Substitutions in a minibinder against a DUF192 protein

The target is a DUF192 domain-containing protein from Pelistega ratti.

Target sequence: MAKTSSIPEAPPHTITLHFPKQILTAEIVNNSTSRAKGLMFRQKLEKNTGMLFVFPDSQRRCFWMKNTFIPLSIAYIDHHHQIIDILDLHPLDETAICSSQPAMFALEVNQGWFDQHHIRVGDTINIPLLSAY

Starting binder, the first parent sequence: ENLSEPERQRKRVFDALLVAHLAADESEELRAEGADPAPLVARVQTTFAAALDAIEKHADALGKYYPIYRRNAKKGRDKVIRELRQ

Computed backbone of the complex, before any changes:
Amino acid sequence: MAKTSSIPEAPPHTITLHFPKQILTAEIVNNSTSRAKGLMFRQKLEKNTGMLFVFPDSQRRCFWMKNTFIPLSIAYIDHHHQIIDILDLHPLDETAICSSQPAMFALEVNQGWFDQHHIRVGDTINIPLLSAY
Amino acid sequence: ENLSEPERQRKRVFDALLVAHLAADESEELRAEGADPAPLVARVQTTFAAALDAIEKHADALGKYYPIYRRNAKKGRDKVIRELRQ
Repeated sequence: MAKTSSIPEAPPHTITLHFPKQILTAEIVNNSTSRAKGLMFRQKLEKNTGMLFVFPDSQRRCFWMKNTFIPLSIAYIDHHHQIIDILDLHPLDETAICSSQPAMFALEVNQGWFDQHHIRVGDTINIPLLSAY
Repeated sequence: ENLSEPERQRKRVFDALLVAHLAADESEELRAEGADPAPLVARVQTTFAAALDAIEKHADALGKYYPIYRRNAKKGRDKVIRELRQ
């Protein structure tokens, strides 16, 4: 019989983010290749899901919507897990949209999701990542 | 799964955008490897024309985002063609 070593490839890495009145399931992207691809070419983002970008350090970050069809909102998050910006990203817009301060994380969701759930700049997100980076 | 008619229309738009944007990426890669730009430009023009036709045909299903898709698809097409010709 098979041992743990015969288990198929692990499922995509996701994390549960708990906001005061809503749960978000976020796919984690934590290397340069997956961060660069992001949500490109995706045709939908399921209700209450998102993508959490994890950077190795805290720097000003810039995102664009090249090859990205889904209307999105982005939250830039500092190393204290505090939201420093919430911005709308428009489909196919290649204009760089940058954080106002150094960011350690970025969270992309369906456009309007933060507003719908009353999440604002200054809020702290509980990000239970075990990796110290 | 059974999609509503608006969901099917949006899927047709996104399928066409996918074809056009993959063609653009591939054309830029081939150009960077030294390929002749003329047939690459023609491919981008043809695939983006189909995507823009889909955007117009299904404008109601795109709702408030219709003008954004129309504008940004045109801008993306023009940028890629300009870069291929350099």

All structures and effects on binding here are a model's predictions, presumably reasonable guesses, and none has been measured.

How should the D15Q+L17Y+L22Y+Y65Q variant rank against the parent sequence in predicted binding? Far below it. In the parent's first helix, Asp15 hydrogen-bonds to target Gln43, Leu17 rests against target Phe69 and Leu92, and Leu22 meets target Phe41. In its third helix, Tyr65 lies against target Pro71 and Gln111. The variant has no reliable placement, so no single substitution can be blamed.

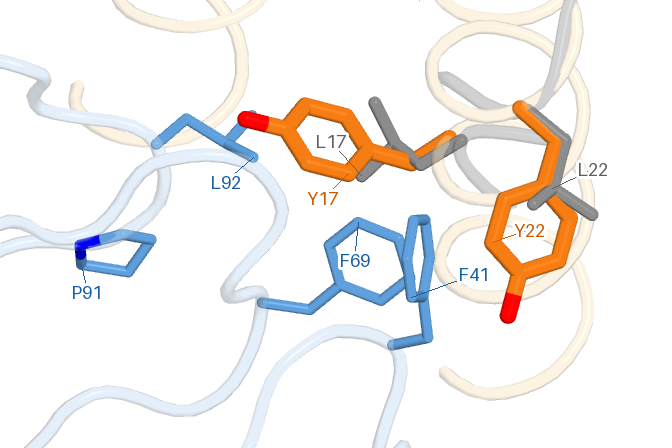
L17Y and L22Y on the parent's pose near target Phe41, Phe69 and Leu92, with old side chains gray, new ones orange and target residues blue. Only one of the repeated predictions is pictured each time, with dashes for its possible hydrogen bonds; the discussion ignores those that don't recur across predictions.

Is the F14Q+Y69F variant expected to bind less or more avidly than the parent sequence? Much less avidly. Gln14, in the first helix, keeps the contacts Phe14 makes with target Gln43 and Phe69, though it offers less nonpolar surface. At binder position 69, in the third helix, phenylalanine still touches target Pro91 but lacks the hydroxyl that bonds to the backbone of target Phe69. Losing that bond is a plausible cause, although Gln14 may share responsibility.

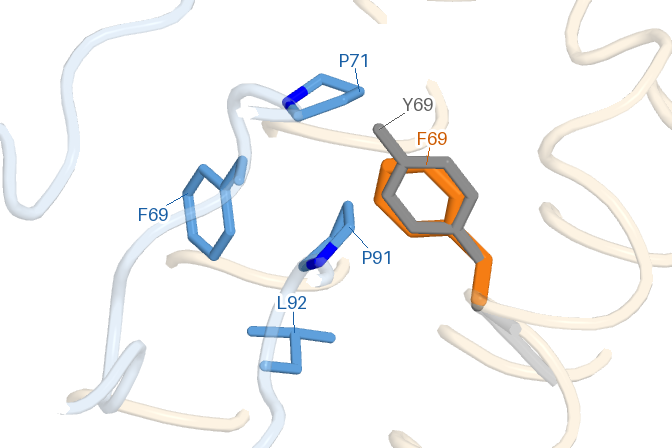
Y69F beside target Phe69, Pro71, Pro91 and Leu92.

Is D15N+Y69I predicted to be harmful or helpful? Very harmful, apparently. The model cannot place this variant with confidence. Asparagine removes the charge from the binder's partner for target Gln43, and isoleucine has neither the reach nor the hydroxyl of binder Tyr69, so the hydrogen bonds at both positions may suffer.

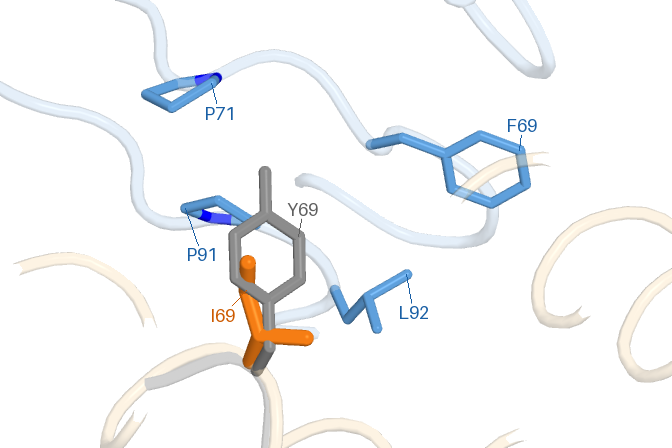
Y69I on the parent's pose, near target Phe69, Pro71 and Pro91.

Following L17Y+E28S, how does modelled binding compare with that of the parent sequence? It is far worse. Binder Tyr17 keeps target Leu92 but trades its contact with target Phe69 for a hydrogen bond to target Asn67. The binder shifts, pulling its Asp15 from target Gln43 and its Leu18 from target Phe41 and Phe69, and new contacts along the first helix do not compensate. Binder Glu28 only grazes target Lys66, and Ser28 makes no lasting contact, so the bulky tyrosine is the likelier culprit.

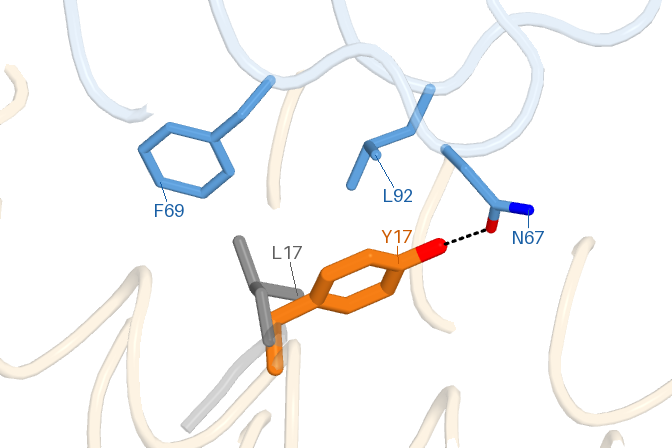
L17Y with target Asn67, Phe69 and Leu92.

Where should K11R+D15E+L17N+L22N rank in predicted binding? Far below the parent sequence. No dependable pose emerges. Binder Lys11 only brushes target Gln43, while glutamate lengthens the side chain that bonds to it from position 15. The asparagines put polar amides where leucines cover target Phe41, Phe69 and Leu92, probably a poor match for those oily surfaces.

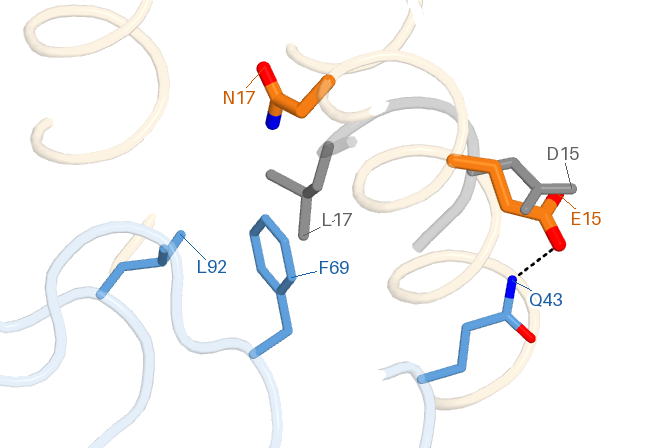
L17N and D15E near target Gln43, Phe69 and Leu92.

Should K11H+D15N+H21I+Y69L bind less or more avidly than the parent sequence? Much less avidly, the model predicts. Its position on the target is uncertain. Isoleucine replaces the first-helix His21 ring that sits against target Asn67 and Leu92, and leucine cannot supply the hydrogen bond of binder Tyr69. With both neighbours of target Gln43 also changed, the causes cannot be separated.

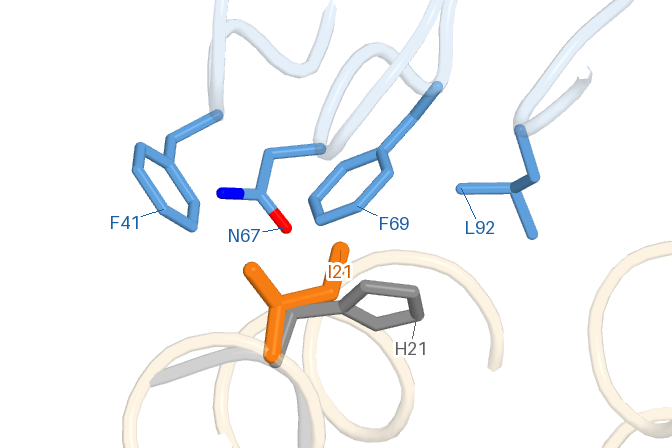
H21I on the parent's pose, among target Phe41, Asn67, Phe69 and Leu92.

Does F14Y+L18A+H21Y+Y65Q harm or help predicted binding? It apparently does great harm. Binder Leu18 spans target Phe41 and Phe69, and alanine is probably too short to bridge those rings. The other substitutions enlarge the binder's rings at 14 and 21 and remove the one beside target Pro71. Without a trustworthy pose, their individual effects are unknown.

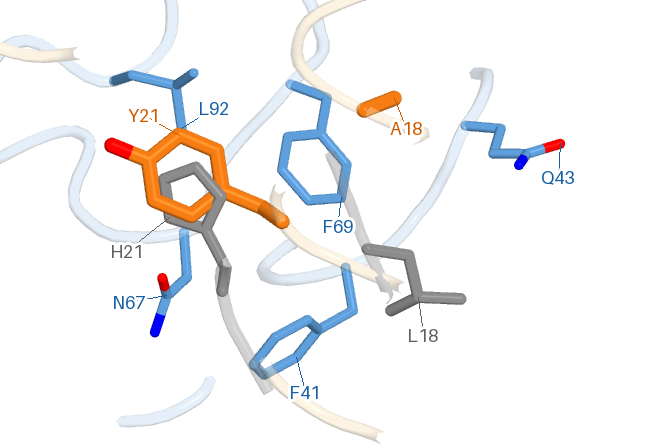
H21Y and L18A near target Phe41, Asn67, Phe69 and Leu92.

After D25N+I68V, how is the binder expected to compare with the parent sequence? It binds far worse in the prediction. In the parent, first-helix Asp25 hydrogen-bonds to target Asn67, and third-helix Ile68 nestles against target His90 and Pro91. One substitution removes a charge and the other a single carbon, yet the model finds no convincing pose. The old contacts do not explain so large a loss.

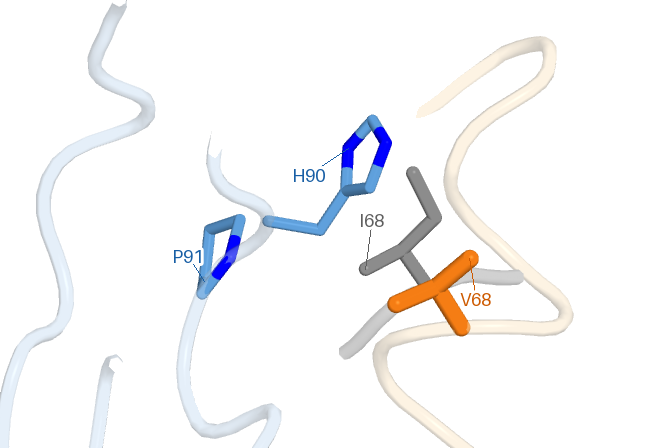
I68V beside target His90 and Pro91.

How should F14G+L22A+E28A+Y65M rank against the parent sequence in modelled binding? Far below it. The binder has no assured placement. Glycine removes the ring that covers target Gln43 and Phe69 and tends to loosen a helix, making it a reasonable suspect. However, the side chains facing target Phe41 and Lys66 also shrink, and flexible methionine replaces the ring against target Pro71.

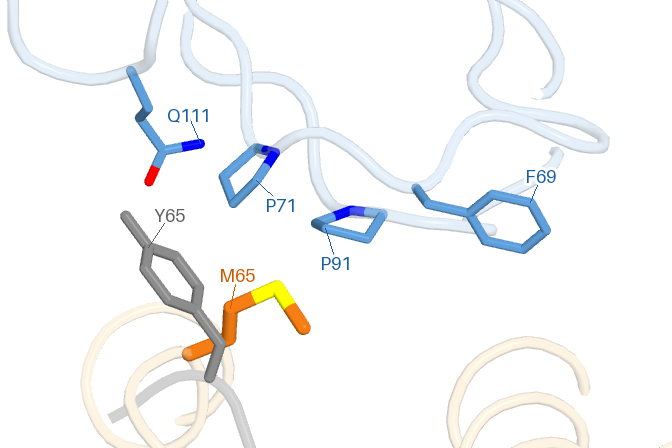
Y65M near target Phe69, Pro71, Pro91 and Gln111.

Is D15Y+L17A+L22K+Y69H predicted to bind less or more avidly than the parent sequence? Far less avidly. The pose is unresolved, leaving only inference. Tyrosine may crowd target Gln43, alanine offers little to target Phe69 and Leu92, and lysine brings a charge beside target Phe41. Histidine can donate a hydrogen bond but may not reach the target backbone as binder Tyr69 does.

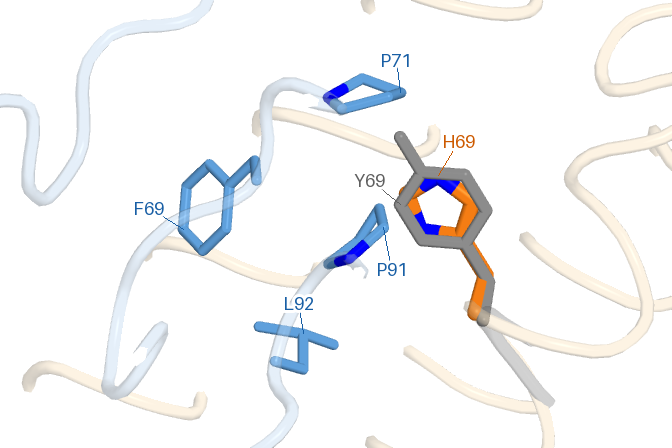
Y69H on the parent's pose, near target Phe69, Pro71 and Pro91.

Is F14R+D15K+L17H+L22I likely to be harmful or helpful? Severely harmful, by prediction. The model settles on no credible arrangement. Arginine and histidine replace the binder's nonpolar cover for target Phe69, lysine reverses the charge facing target Gln43, and isoleucine reshapes the side chain beside target Phe41. Together they may leave the first helix too polar for this surface.

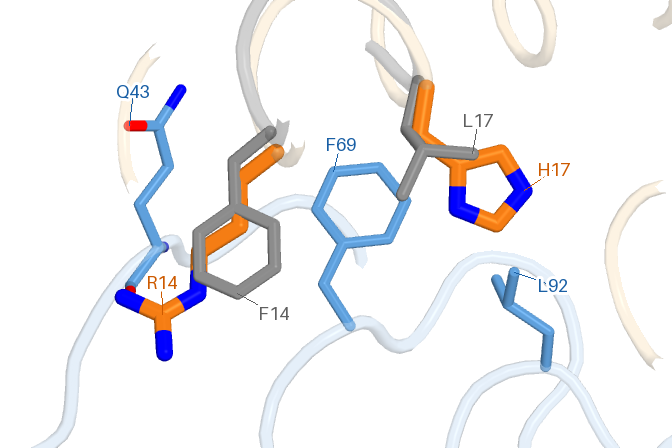
F14R and L17H on the parent's pose, near target Gln43, Phe69 and Leu92.

Following I68V+N72Y, how does computed binding compare with that of the parent sequence? It is much worse. The parent's third-helix Asn72 bonds to the backbone of target Pro91 and touches target Leu92 and Asp93. Tyr72 instead bonds to target Asn67 and lies against target Phe69 and Leu92, while Val68 leaves target His90 and Pro91 for Leu92. The binder moves, and its Leu17 and His21 lose target Leu92. The new contacts apparently cannot replace the original fit.

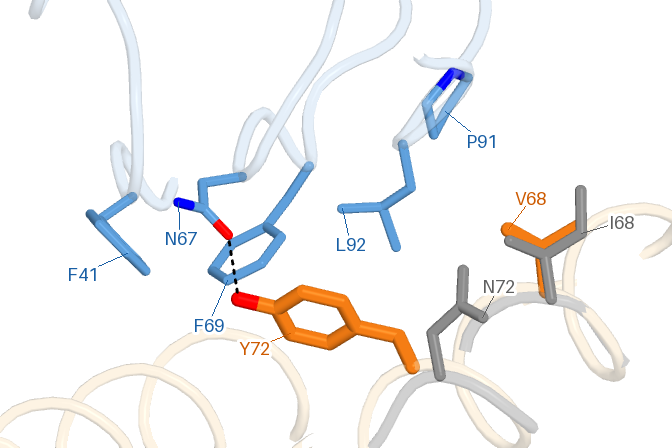
N72Y and I68V, with the old binder laid onto the new pose, near target Asn67, Phe69, Pro91 and Leu92.

Where should F14Y+H21L rank in predicted binding? About level with the parent sequence, which is retained. Binder Tyr14 preserves the contacts with target Gln43 and Phe69. Leu21 stays against target Asn67 and exchanges target Leu92 for Phe41 and Phe69, while binder Asp25 loses its bond to Asn67. Gains and losses may cancel, and both substitutions seem tolerable.

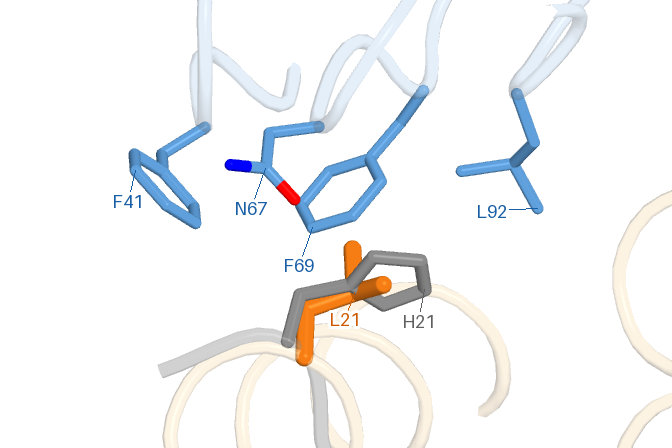
H21L among target Phe41, Asn67, Phe69 and Leu92.

Is L22A+Y65Q expected to bind less or more avidly than the parent sequence? More avidly, and it becomes the new parent. Binder Gln65 keeps target Pro71 and forms a hydrogen bond with target Gln111, a natural pairing of amides. Ala22 scarcely reaches target Phe41, and binder Leu18 loses that ring too. The new bond may outweigh these losses, though neither substitution is tested alone. Both also appear in earlier poor variants, so their setting evidently matters.

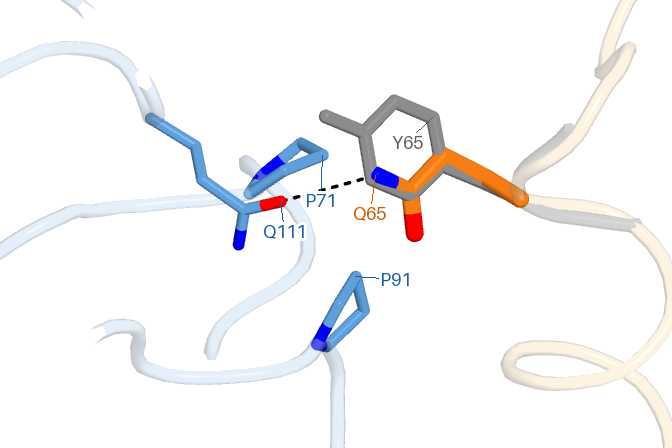
Y65Q beside target Pro71, Pro91 and Gln111.

Is D15S+A22L+Q65W+N72K predicted to harm or help this new parent sequence? To harm it greatly. Binder Leu22 recovers target Phe41, but short Ser15 loses the bond to target Gln43. Trp65 leaves target Pro71 and Gln111 for His90 and Asp93, and Lys72 bonds to the backbone of target Leu92 instead of Pro91. The binder shifts, taking its Phe14 off target Gln43 and Phe69. The lost hydrogen bonds may have helped hold it in position.

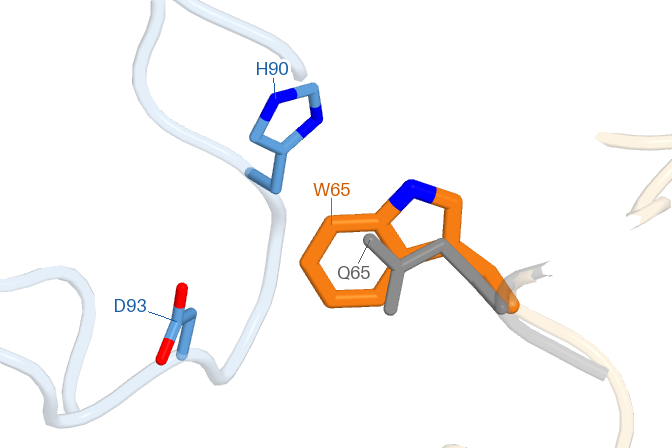
Q65W, with the old binder laid onto the new pose, near target His90 and Asp93.

Following H21Y+A22R+Q65Y+G76R, how does modelled binding compare with that of the parent sequence? It is better, and these substitutions are kept. In this parent, His21 bonds to target Asn67 and touches target Phe69 and Leu92; Tyr21 gives up the bond but presses against all of them. Binder Arg22 lies against target Phe41, as arginine's long stem and flat tip allow, and binder Leu18 regains that ring. The restored Tyr65 keeps target Pro71 and the bond to Gln111 while adding Pro91. Third-helix Arg76 replaces a glycine with no steady contact and approaches target Lys66, a like charge. Fuller packing may outweigh that repulsion, but no substitution can be credited alone.

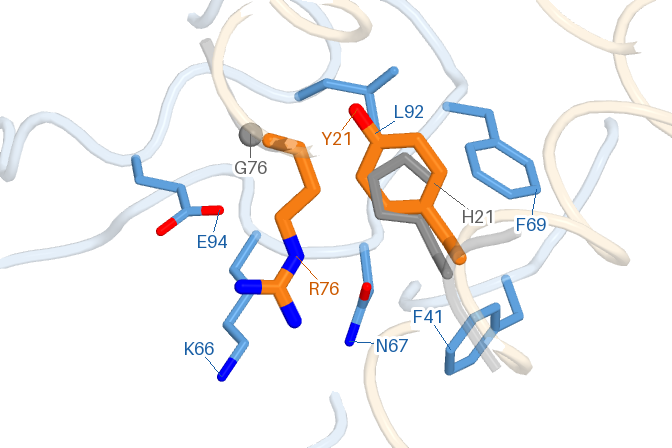
H21Y and G76R near target Phe41, Lys66, Asn67, Phe69 and Leu92.

The best design carries H21Y+L22R+G76R relative to the start. It has a confidently modelled interface and is predicted to bind far better than the starting binder.

Final sequence: ENLSEPERQRKRVFDALLVAYRAADESEELRAEGADPAPLVARVQTTFAAALDAIEKHADALGKYYPIYRRNAKKRRDKVIRELRQ

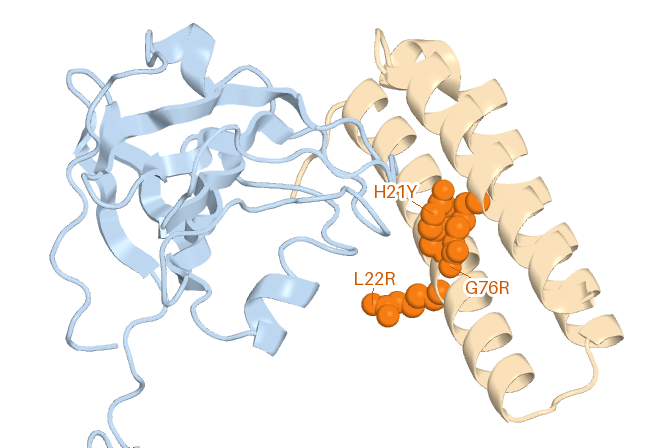
The whole final complex, with the target pale blue, the binder pale orange and side chains that differ from the start as orange spheres.

For this target, the predictions favor covering its exposed loop residues Phe41, Phe69 and Leu92 with the binder's first helix: an aromatic ring at 14, leucines at 17 and 18, and tyrosine at 21, where histidine and leucine also seem workable. Position 22 appears more permissive, since both alanine and arginine occur in improved variants. On the third helix, they favor Ile68 against target His90 and Pro91, and tyrosine or glutamine at 65, able to touch target Pro71 and bond to Gln111.

They also favor keeping the binder's hydrogen bonds from Asp15 to target Gln43, from Tyr69 to the backbone of target Phe69, and from Asn72 to the backbone of target Pro91. Binder Asp25 pairs with target Asn67, although that bond seems expendable in one variant. Arg76 is tolerated near target Lys66, with no clear benefit of its own.

The predictions argue against bulky or polar replacements for binder Leu17, stripping the side chains at 14 or 18, removing the Tyr69 hydroxyl, and large residues at 72. Because every variant combines substitutions, these preferences remain inferences.